Mutating a minibinder against a Streptomyces CHRD domain-containing protein

The site posed a problem of mixed chemistry. Its strands and loops set small hydrophobic patches among acidic and basic side chains and exposed backbone, so a binder had to cover nonpolar surface while supplying partners for the polar groups it took from water. The target was a CHRD domain-containing protein from Streptomyces, possibly just one domain of it, and the binder was a helical protein of 69 residues.

Target sequence: MIFGPRVGPVMLSIMQGVLMIKARLKASVAALAATVLFTGLSAGEAMAVPNSTKTFSLSGTYQGHTGYTEGYLYFYNRSVGITGTVKSNTTGCVQVVIAVHAGGRETDHQTRTACGRGTGTSTGFNYTASADIPGGADEVEINLAGLDGRGQIDAVITGGRYRP

Starting binder: QFDVENIITAFRLYREAQAKGGKEALRNPEIRERILSYLRKGYERYKDSDPQLAMSAEKLYRKIEKIVQ

All structures and binding outcomes here were computed, with no affinity measurements behind them.

At the start, binder helix 1 laid V4, I8 and F11 against the target, while R12 paired with target E141 and R15 reached target Y62. Helix 3 and the following loop faced target E106 and H109, and helix 4 ran along the target from D148 to D154. Each variant was made from, and compared with, the best design so far, called the working design.

Variant 1. Carrying R45Q and Y46W, the binder was predicted to bind the target far less readily. In helix 3, R45 had formed a salt bridge with target E106 and Y46 had hydrogen-bonded to it. Q45 only grazed E106, and W46 packed against E106 and H109 without the hydrogen bond. Stripping the carboxylate of polar partners was a likely cost, though neither mutation was isolated.

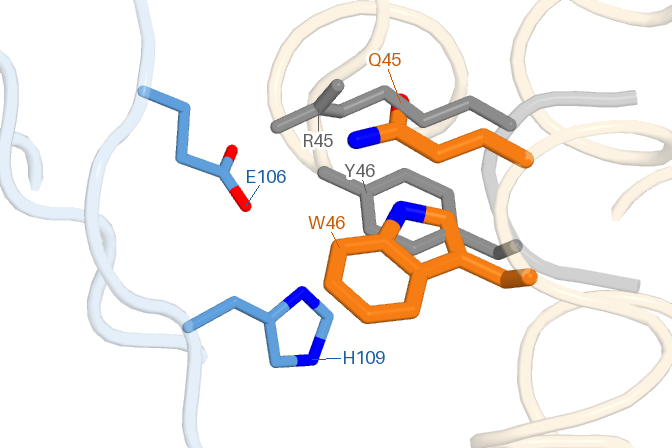
Binder mutations Y46W and R45Q near target E106 and H109, with old side chains gray, new ones orange and target residues blue. The close-ups each come from a single predicted structure, whose polar contacts are dashed; the discussion ignores those that don't recur across predictions.

Variant 2. Per the model, binding after K59W moved sharply downward. The helix 4 lysine had bridged target D148 and D154, whereas tryptophan merely rested against D154. Binder Q52 also lost its hydrogen bond to the target R150 backbone. A neutral ring was apparently a poor substitute for a cation beside these acids.

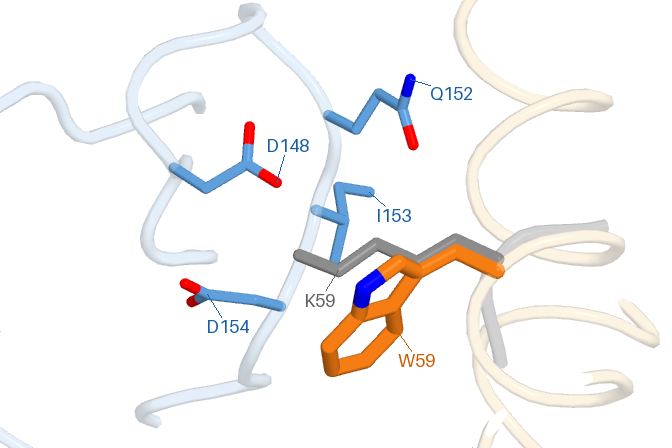
K59W with target D148, Q152, I153 and D154.

Variant 3. With R15L and Y46F, predicted binding suffered badly. In helix 1, L15 still lay against target Y62 but could not make arginine's hydrogen bonds to the backbone of V156 and I157. F46 kept target H109 but, lacking a hydroxyl, let go of E106. Either loss could have been responsible.

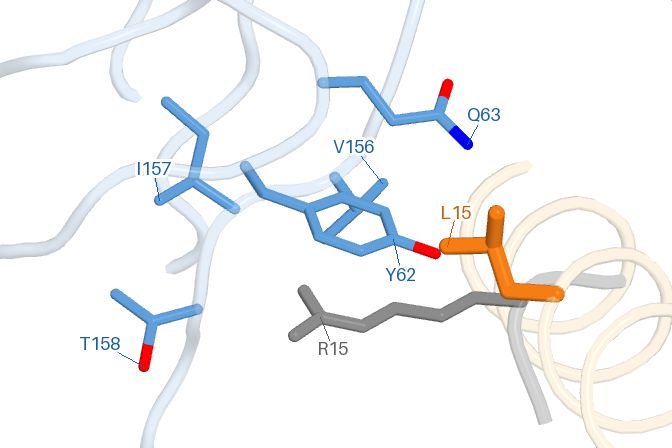
R15L with target Y62, Q63, V156, I157 and T158.

Variant 4. Given K59L, the binder was expected to bind far less readily. Leucine traded the salt bridges to target D148 and D154 for packing against Q152, and binder Q52 again lost R150. Elsewhere, binder V4 gained contacts with target E106 and H109, while binder D3 came near the like-charged E106. The resemblance to K59W pointed to the missing charge rather than to tryptophan's bulk.

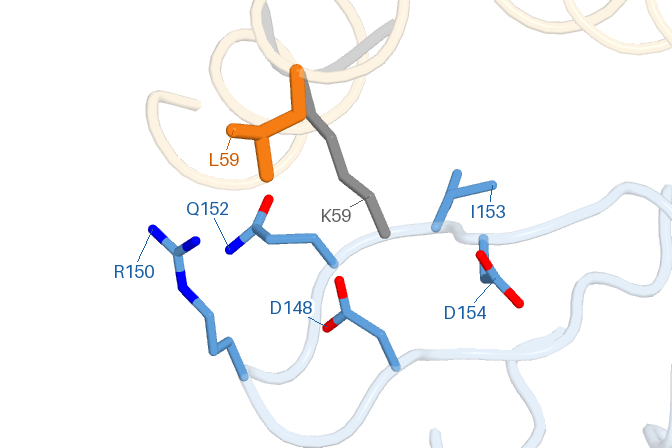
K59L with target D148, R150, Q152, I153 and D154.

Variant 5. Modelled binding after S56D fell steeply. Like the serine in helix 4, aspartate packed against target I153 and hydrogen-bonded to its backbone. The pose shifted, however, and binder Q52 lost target R150 and G151 while binder M55 left Q152. A larger, charged side chain may have fitted poorly here and dislodged its neighbours.

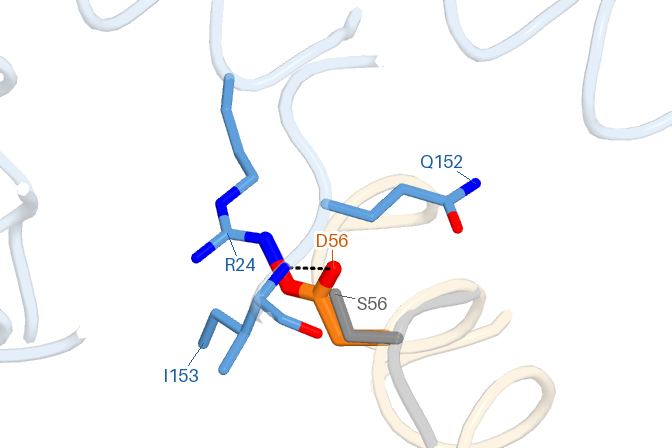
S56D with target R24, Q152 and I153, the old binder laid onto the new pose.

Variant 6. For V4L with Q52F, predicted binding suffered heavily. In a shifted pose, position 4 went from packing against target E106 to packing against V97 and A99, with a backbone hydrogen bond to E106, and binder E5 paired with target R161. F52 found no stable partner, whereas glutamine had bonded to the backbone of target R150 and G151. The new hydrophobic contacts seemingly could not offset that loss or the displacement.

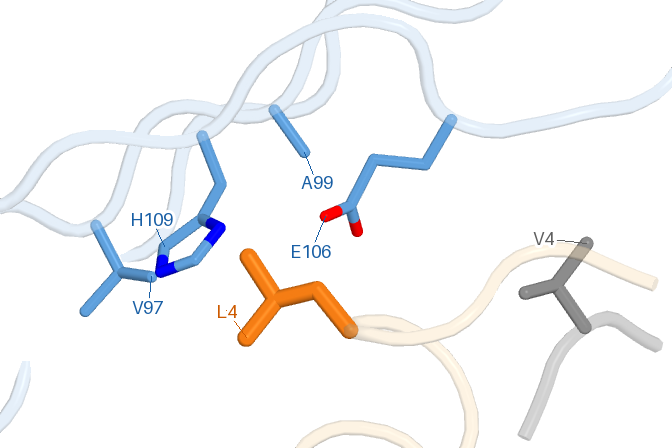
V4L with target V97, A99, E106 and H109, the old binder laid onto the new pose.

Variant 7. Bearing Q1A and K59H, the binder was predicted to bind less readily. The terminal residue only brushed target G104 before and after. H59, shorter than lysine and usually neutral, lay loosely near target D148, Q152 and I153 without salt bridges, and binder Q52 lost R150. Given the earlier results at position 59, histidine was the likelier cause.

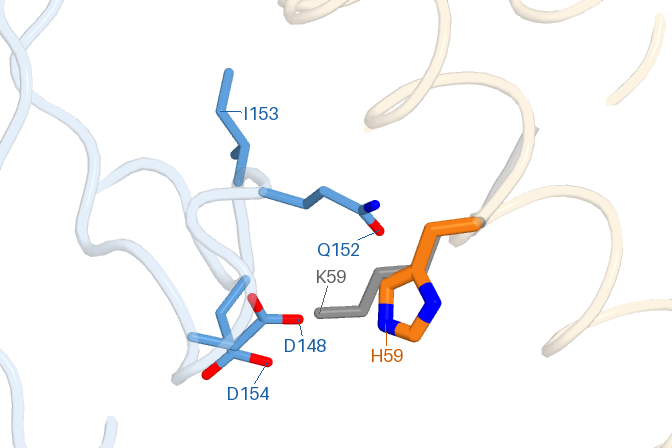
K59H with target D148, Q152, I153 and D154.

Variant 8. Per the model, F11I with D50G sent binding far downward. F11 had covered target I153, D154 and V156, and D50, in a binder loop, had hydrogen-bonded to target H109. The variant could not be placed reliably, so its contacts were unknown and the mutations' effects could not be separated.

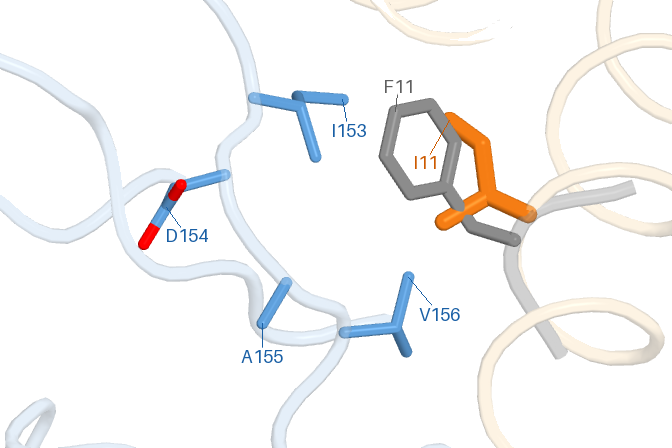
F11I with target I153, D154, A155 and V156, the variant laid onto the earlier design's pose.

Variant 9. With F11K, predicted binding suffered severely. Again no trustworthy pose emerged, this time from a single mutation. Although target D154 lay nearby, a charged side chain probably could not replace phenylalanine's nonpolar cover over I153 and V156.

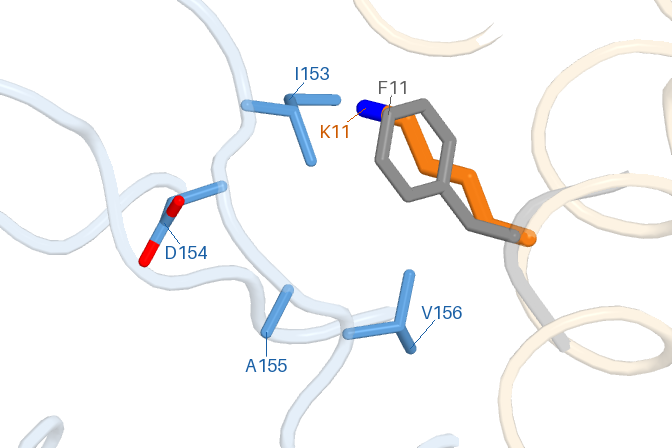
F11K with target I153, D154, A155 and V156, the variant laid onto the earlier design's pose.

Variant 10. Carrying M55Q, the binder was predicted to bind about as before. Glutamine packed against target Q152 as methionine had, suggesting that this helix 4 contact accepted a neutral side chain of similar length, polar or not. The starting binder remained the working design.

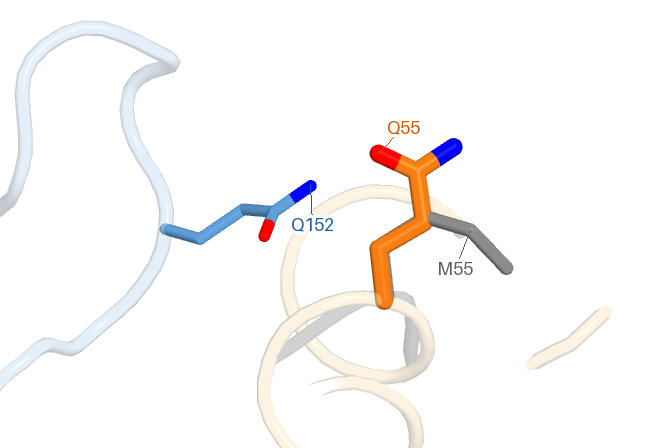
M55Q with target Q152.

Variant 11. Computed binding after F2I and V4L moved downward. Near the binder's N-terminus, F2 had grazed target R161, and I2 made no lasting contact. L4 again left target E106 for V97 and A99, the pose shifted, and binder E5 paired with R161. Leucine's extra bulk may have displaced helix 1, but V4L was never tried alone.

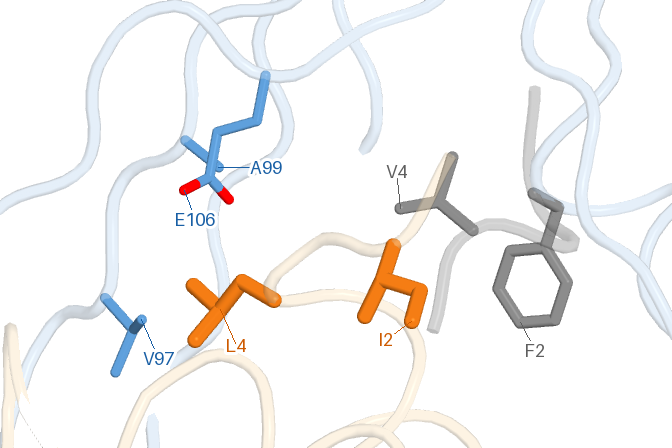
V4L and F2I with target V97, A99 and E106, the old binder laid onto the new pose.

Variant 12. With R45E, predicted binding suffered. The salt bridge to target E106 gave way to acid facing acid. This isolated mutation supported the inference that position 45 benefited from a positive charge.

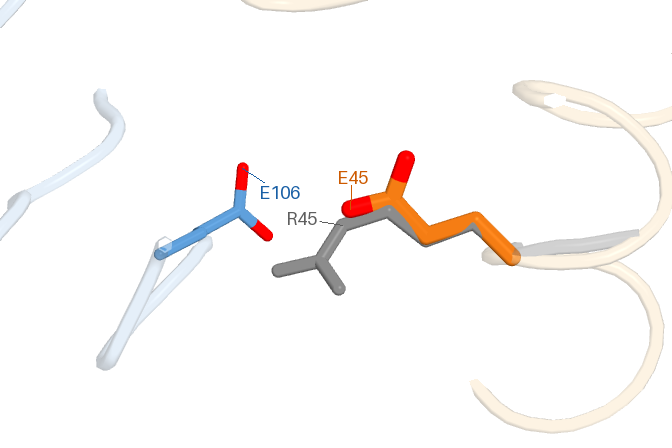
R45E with target E106, the old binder laid onto the new pose.

Variant 13. Given R15W, the binder was predicted to bind more readily. Arginine had packed against target Y62 and bonded to the backbone of V156 and I157. Tryptophan spread across Y62, Q63 and A155 and bonded to the D154 backbone, plausibly succeeding because it combined a broad face with a hydrogen-bond donor, which leucine lacked. As the pose shifted, binder F11 left V156, binder K59 lost its bridge to D154, and binder V4 gained a backbone hydrogen bond to target E106. Binder D3 also pressed against E106, despite their like charges. This became the working design.

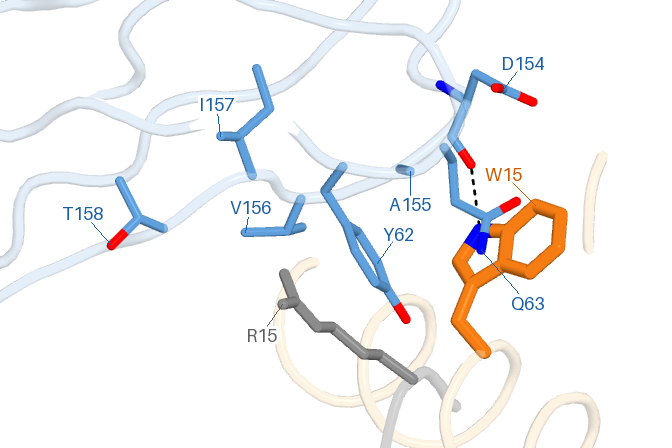
R15W with target Y62, Q63, D154, A155, V156, I157 and T158.

Variant 14. Per the model, binding after W15S and Q52S moved downward from the new working design. S15 touched and hydrogen-bonded to target Y62 but gave up Q63, A155 and the D154 backbone. S52 lost glutamine's bond to the target G151 backbone. The shifted pose restored the contacts of binder F11 with V156 and K59 with D154, yet these apparently did not compensate for the shortened side chains.

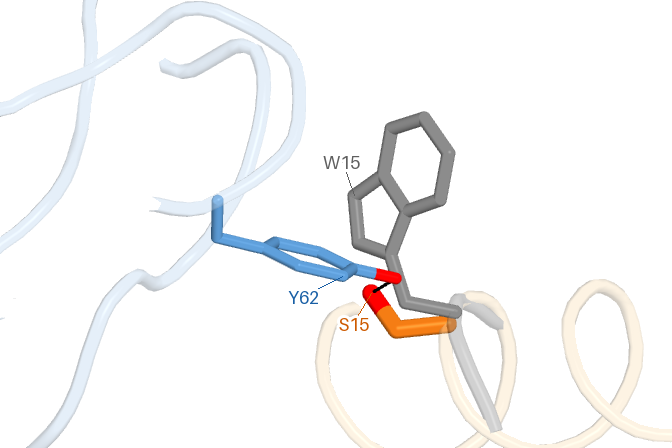
W15S with target Y62, the old binder laid onto the new pose.

Variant 15. With R12E, predicted binding suffered. In the working design, this helix 1 arginine hydrogen-bonded to target N143 and packed against V156. Glutamate only skimmed V156, and the pose shifted. The position seemed to favor arginine's reach and donor groups over a shorter acid.

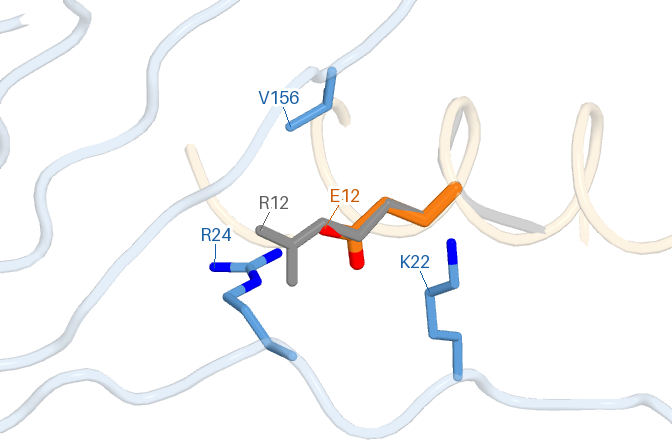
R12E with target K22, R24 and V156, the old binder laid onto the new pose.

Variant 16. Bearing L53G and K59R, the binder was expected to bind much as before. In helix 4, L53 had only brushed target H109 and I153, and glycine made no stable contact. R59 kept the salt bridge to target D148 and packing against Q152, exchanged a hydrogen bond to the I153 backbone for one to Q152, and approached the like-charged R150. The pose shifted and helix 1 contacts rearranged. The result fitted a need for positive charge at position 59, but the mutations were not kept.

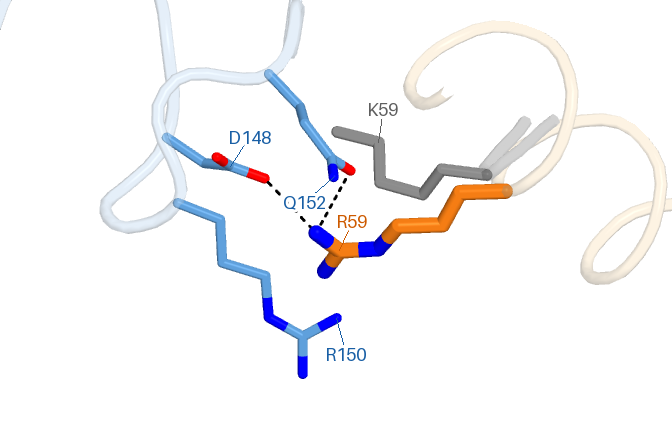
K59R with target D148, R150 and Q152, the old binder laid onto the new pose.

Variant 17. Modelled binding after D3G and F11Y moved upward. D3 had bonded to the backbone of target E106 but crowded its negative charge, whereas glycine hardly touched it. Y11 kept phenylalanine's packing against target I153 and D154 and added a hydrogen bond to the I153 backbone. Relieved repulsion, the new bond or both could have helped. The pair joined R15W in the working design.

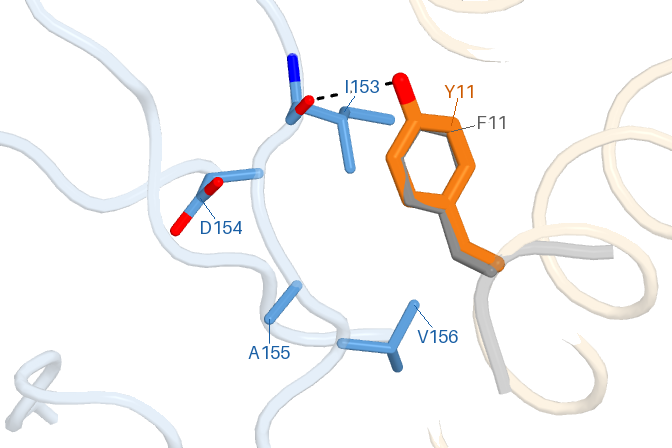
F11Y with target I153, D154, A155 and V156.

Variant 18. With Y11L, predicted binding was essentially unaffected. Leucine lost the hydrogen bond and the packing against target D154 but covered I153 and V156, and binder K59 regained its bridge to D154. Neither ring nor hydroxyl therefore seemed essential, which hinted that D3G had contributed to the preceding gain. Y11 was retained.

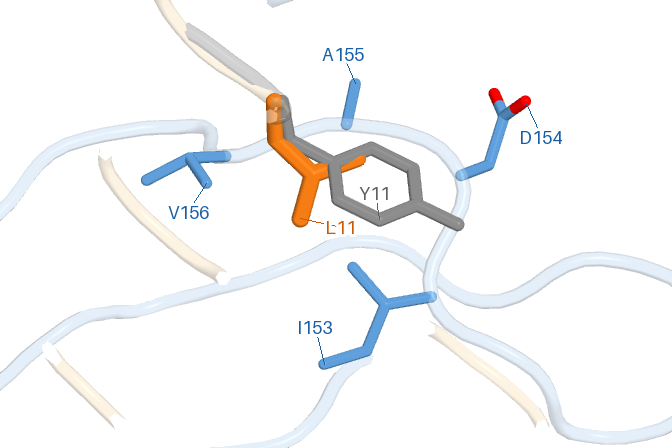
Y11L with target I153, D154, A155 and V156.

Variant 19. Carrying G3Y and M55E, the binder was predicted to bind less readily. Where glycine had grazed target E106, tyrosine found no stable partner, and E55 packed against target Q152 as methionine had. The pose shifted, but these contacts did not explain the decline or assign it to either mutation.

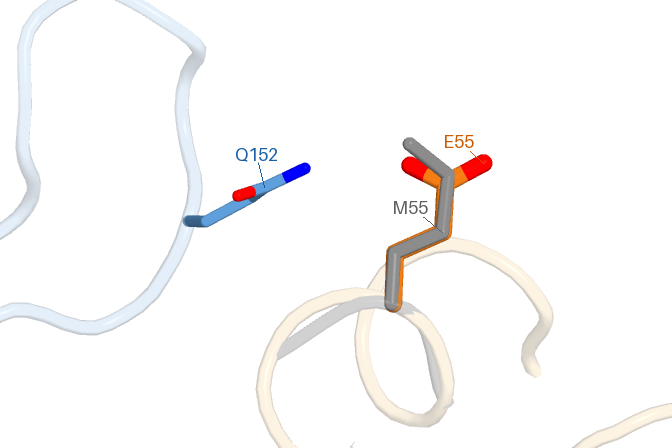
M55E with target Q152.

The best design was variant 17, carrying D3G, F11Y and R15W. It was predicted to bind far better than the starting binder, with a confidently modelled interface.

Final binder: QFGVENIITAYRLYWEAQAKGGKEALRNPEIRERILSYLRKGYERYKDSDPQLAMSAEKLYRKIEKIVQ

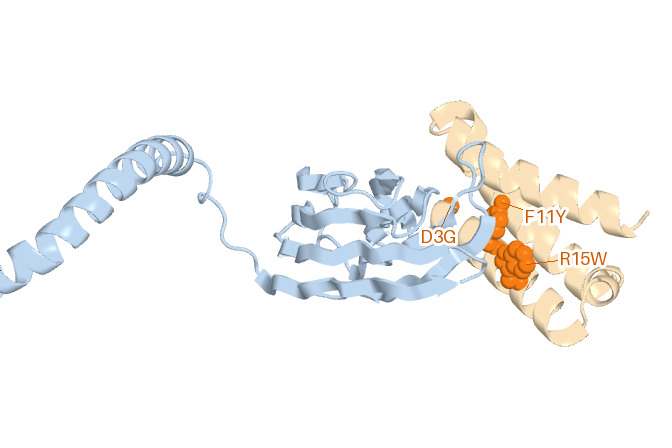
The whole final complex, target pale blue and binder pale orange, with side chains that differ from the start as orange spheres.

For this target, the predictions favored a largely hydrophobic face on binder helix 1. That meant tryptophan at 15 against target Y62, Q63 and A155, and tyrosine or leucine at 11 over target I153. V4 on target V97 and A99 and I8 on N143 and V156 completed the face, although I8 was never varied. Glycine at 3, beside target E106, was favored over aspartate, though only tested together with F11Y.

Around that face, the predictions favored matched polar groups: arginine at 12, arginine at 45 for target E106, and lysine or arginine at 59 for target D148. Serine at 56 suited the target I153 backbone, and position 55 accepted methionine or glutamine. Binder Y46, D50 and Q52, bonded respectively to target E106, H109 and G151, looked worth keeping, but were changed only alongside other residues. The predictions argued against acids at 12, 45 and 56, lysine at 11, neutral residues at 59 and, less certainly, extra bulk at 4.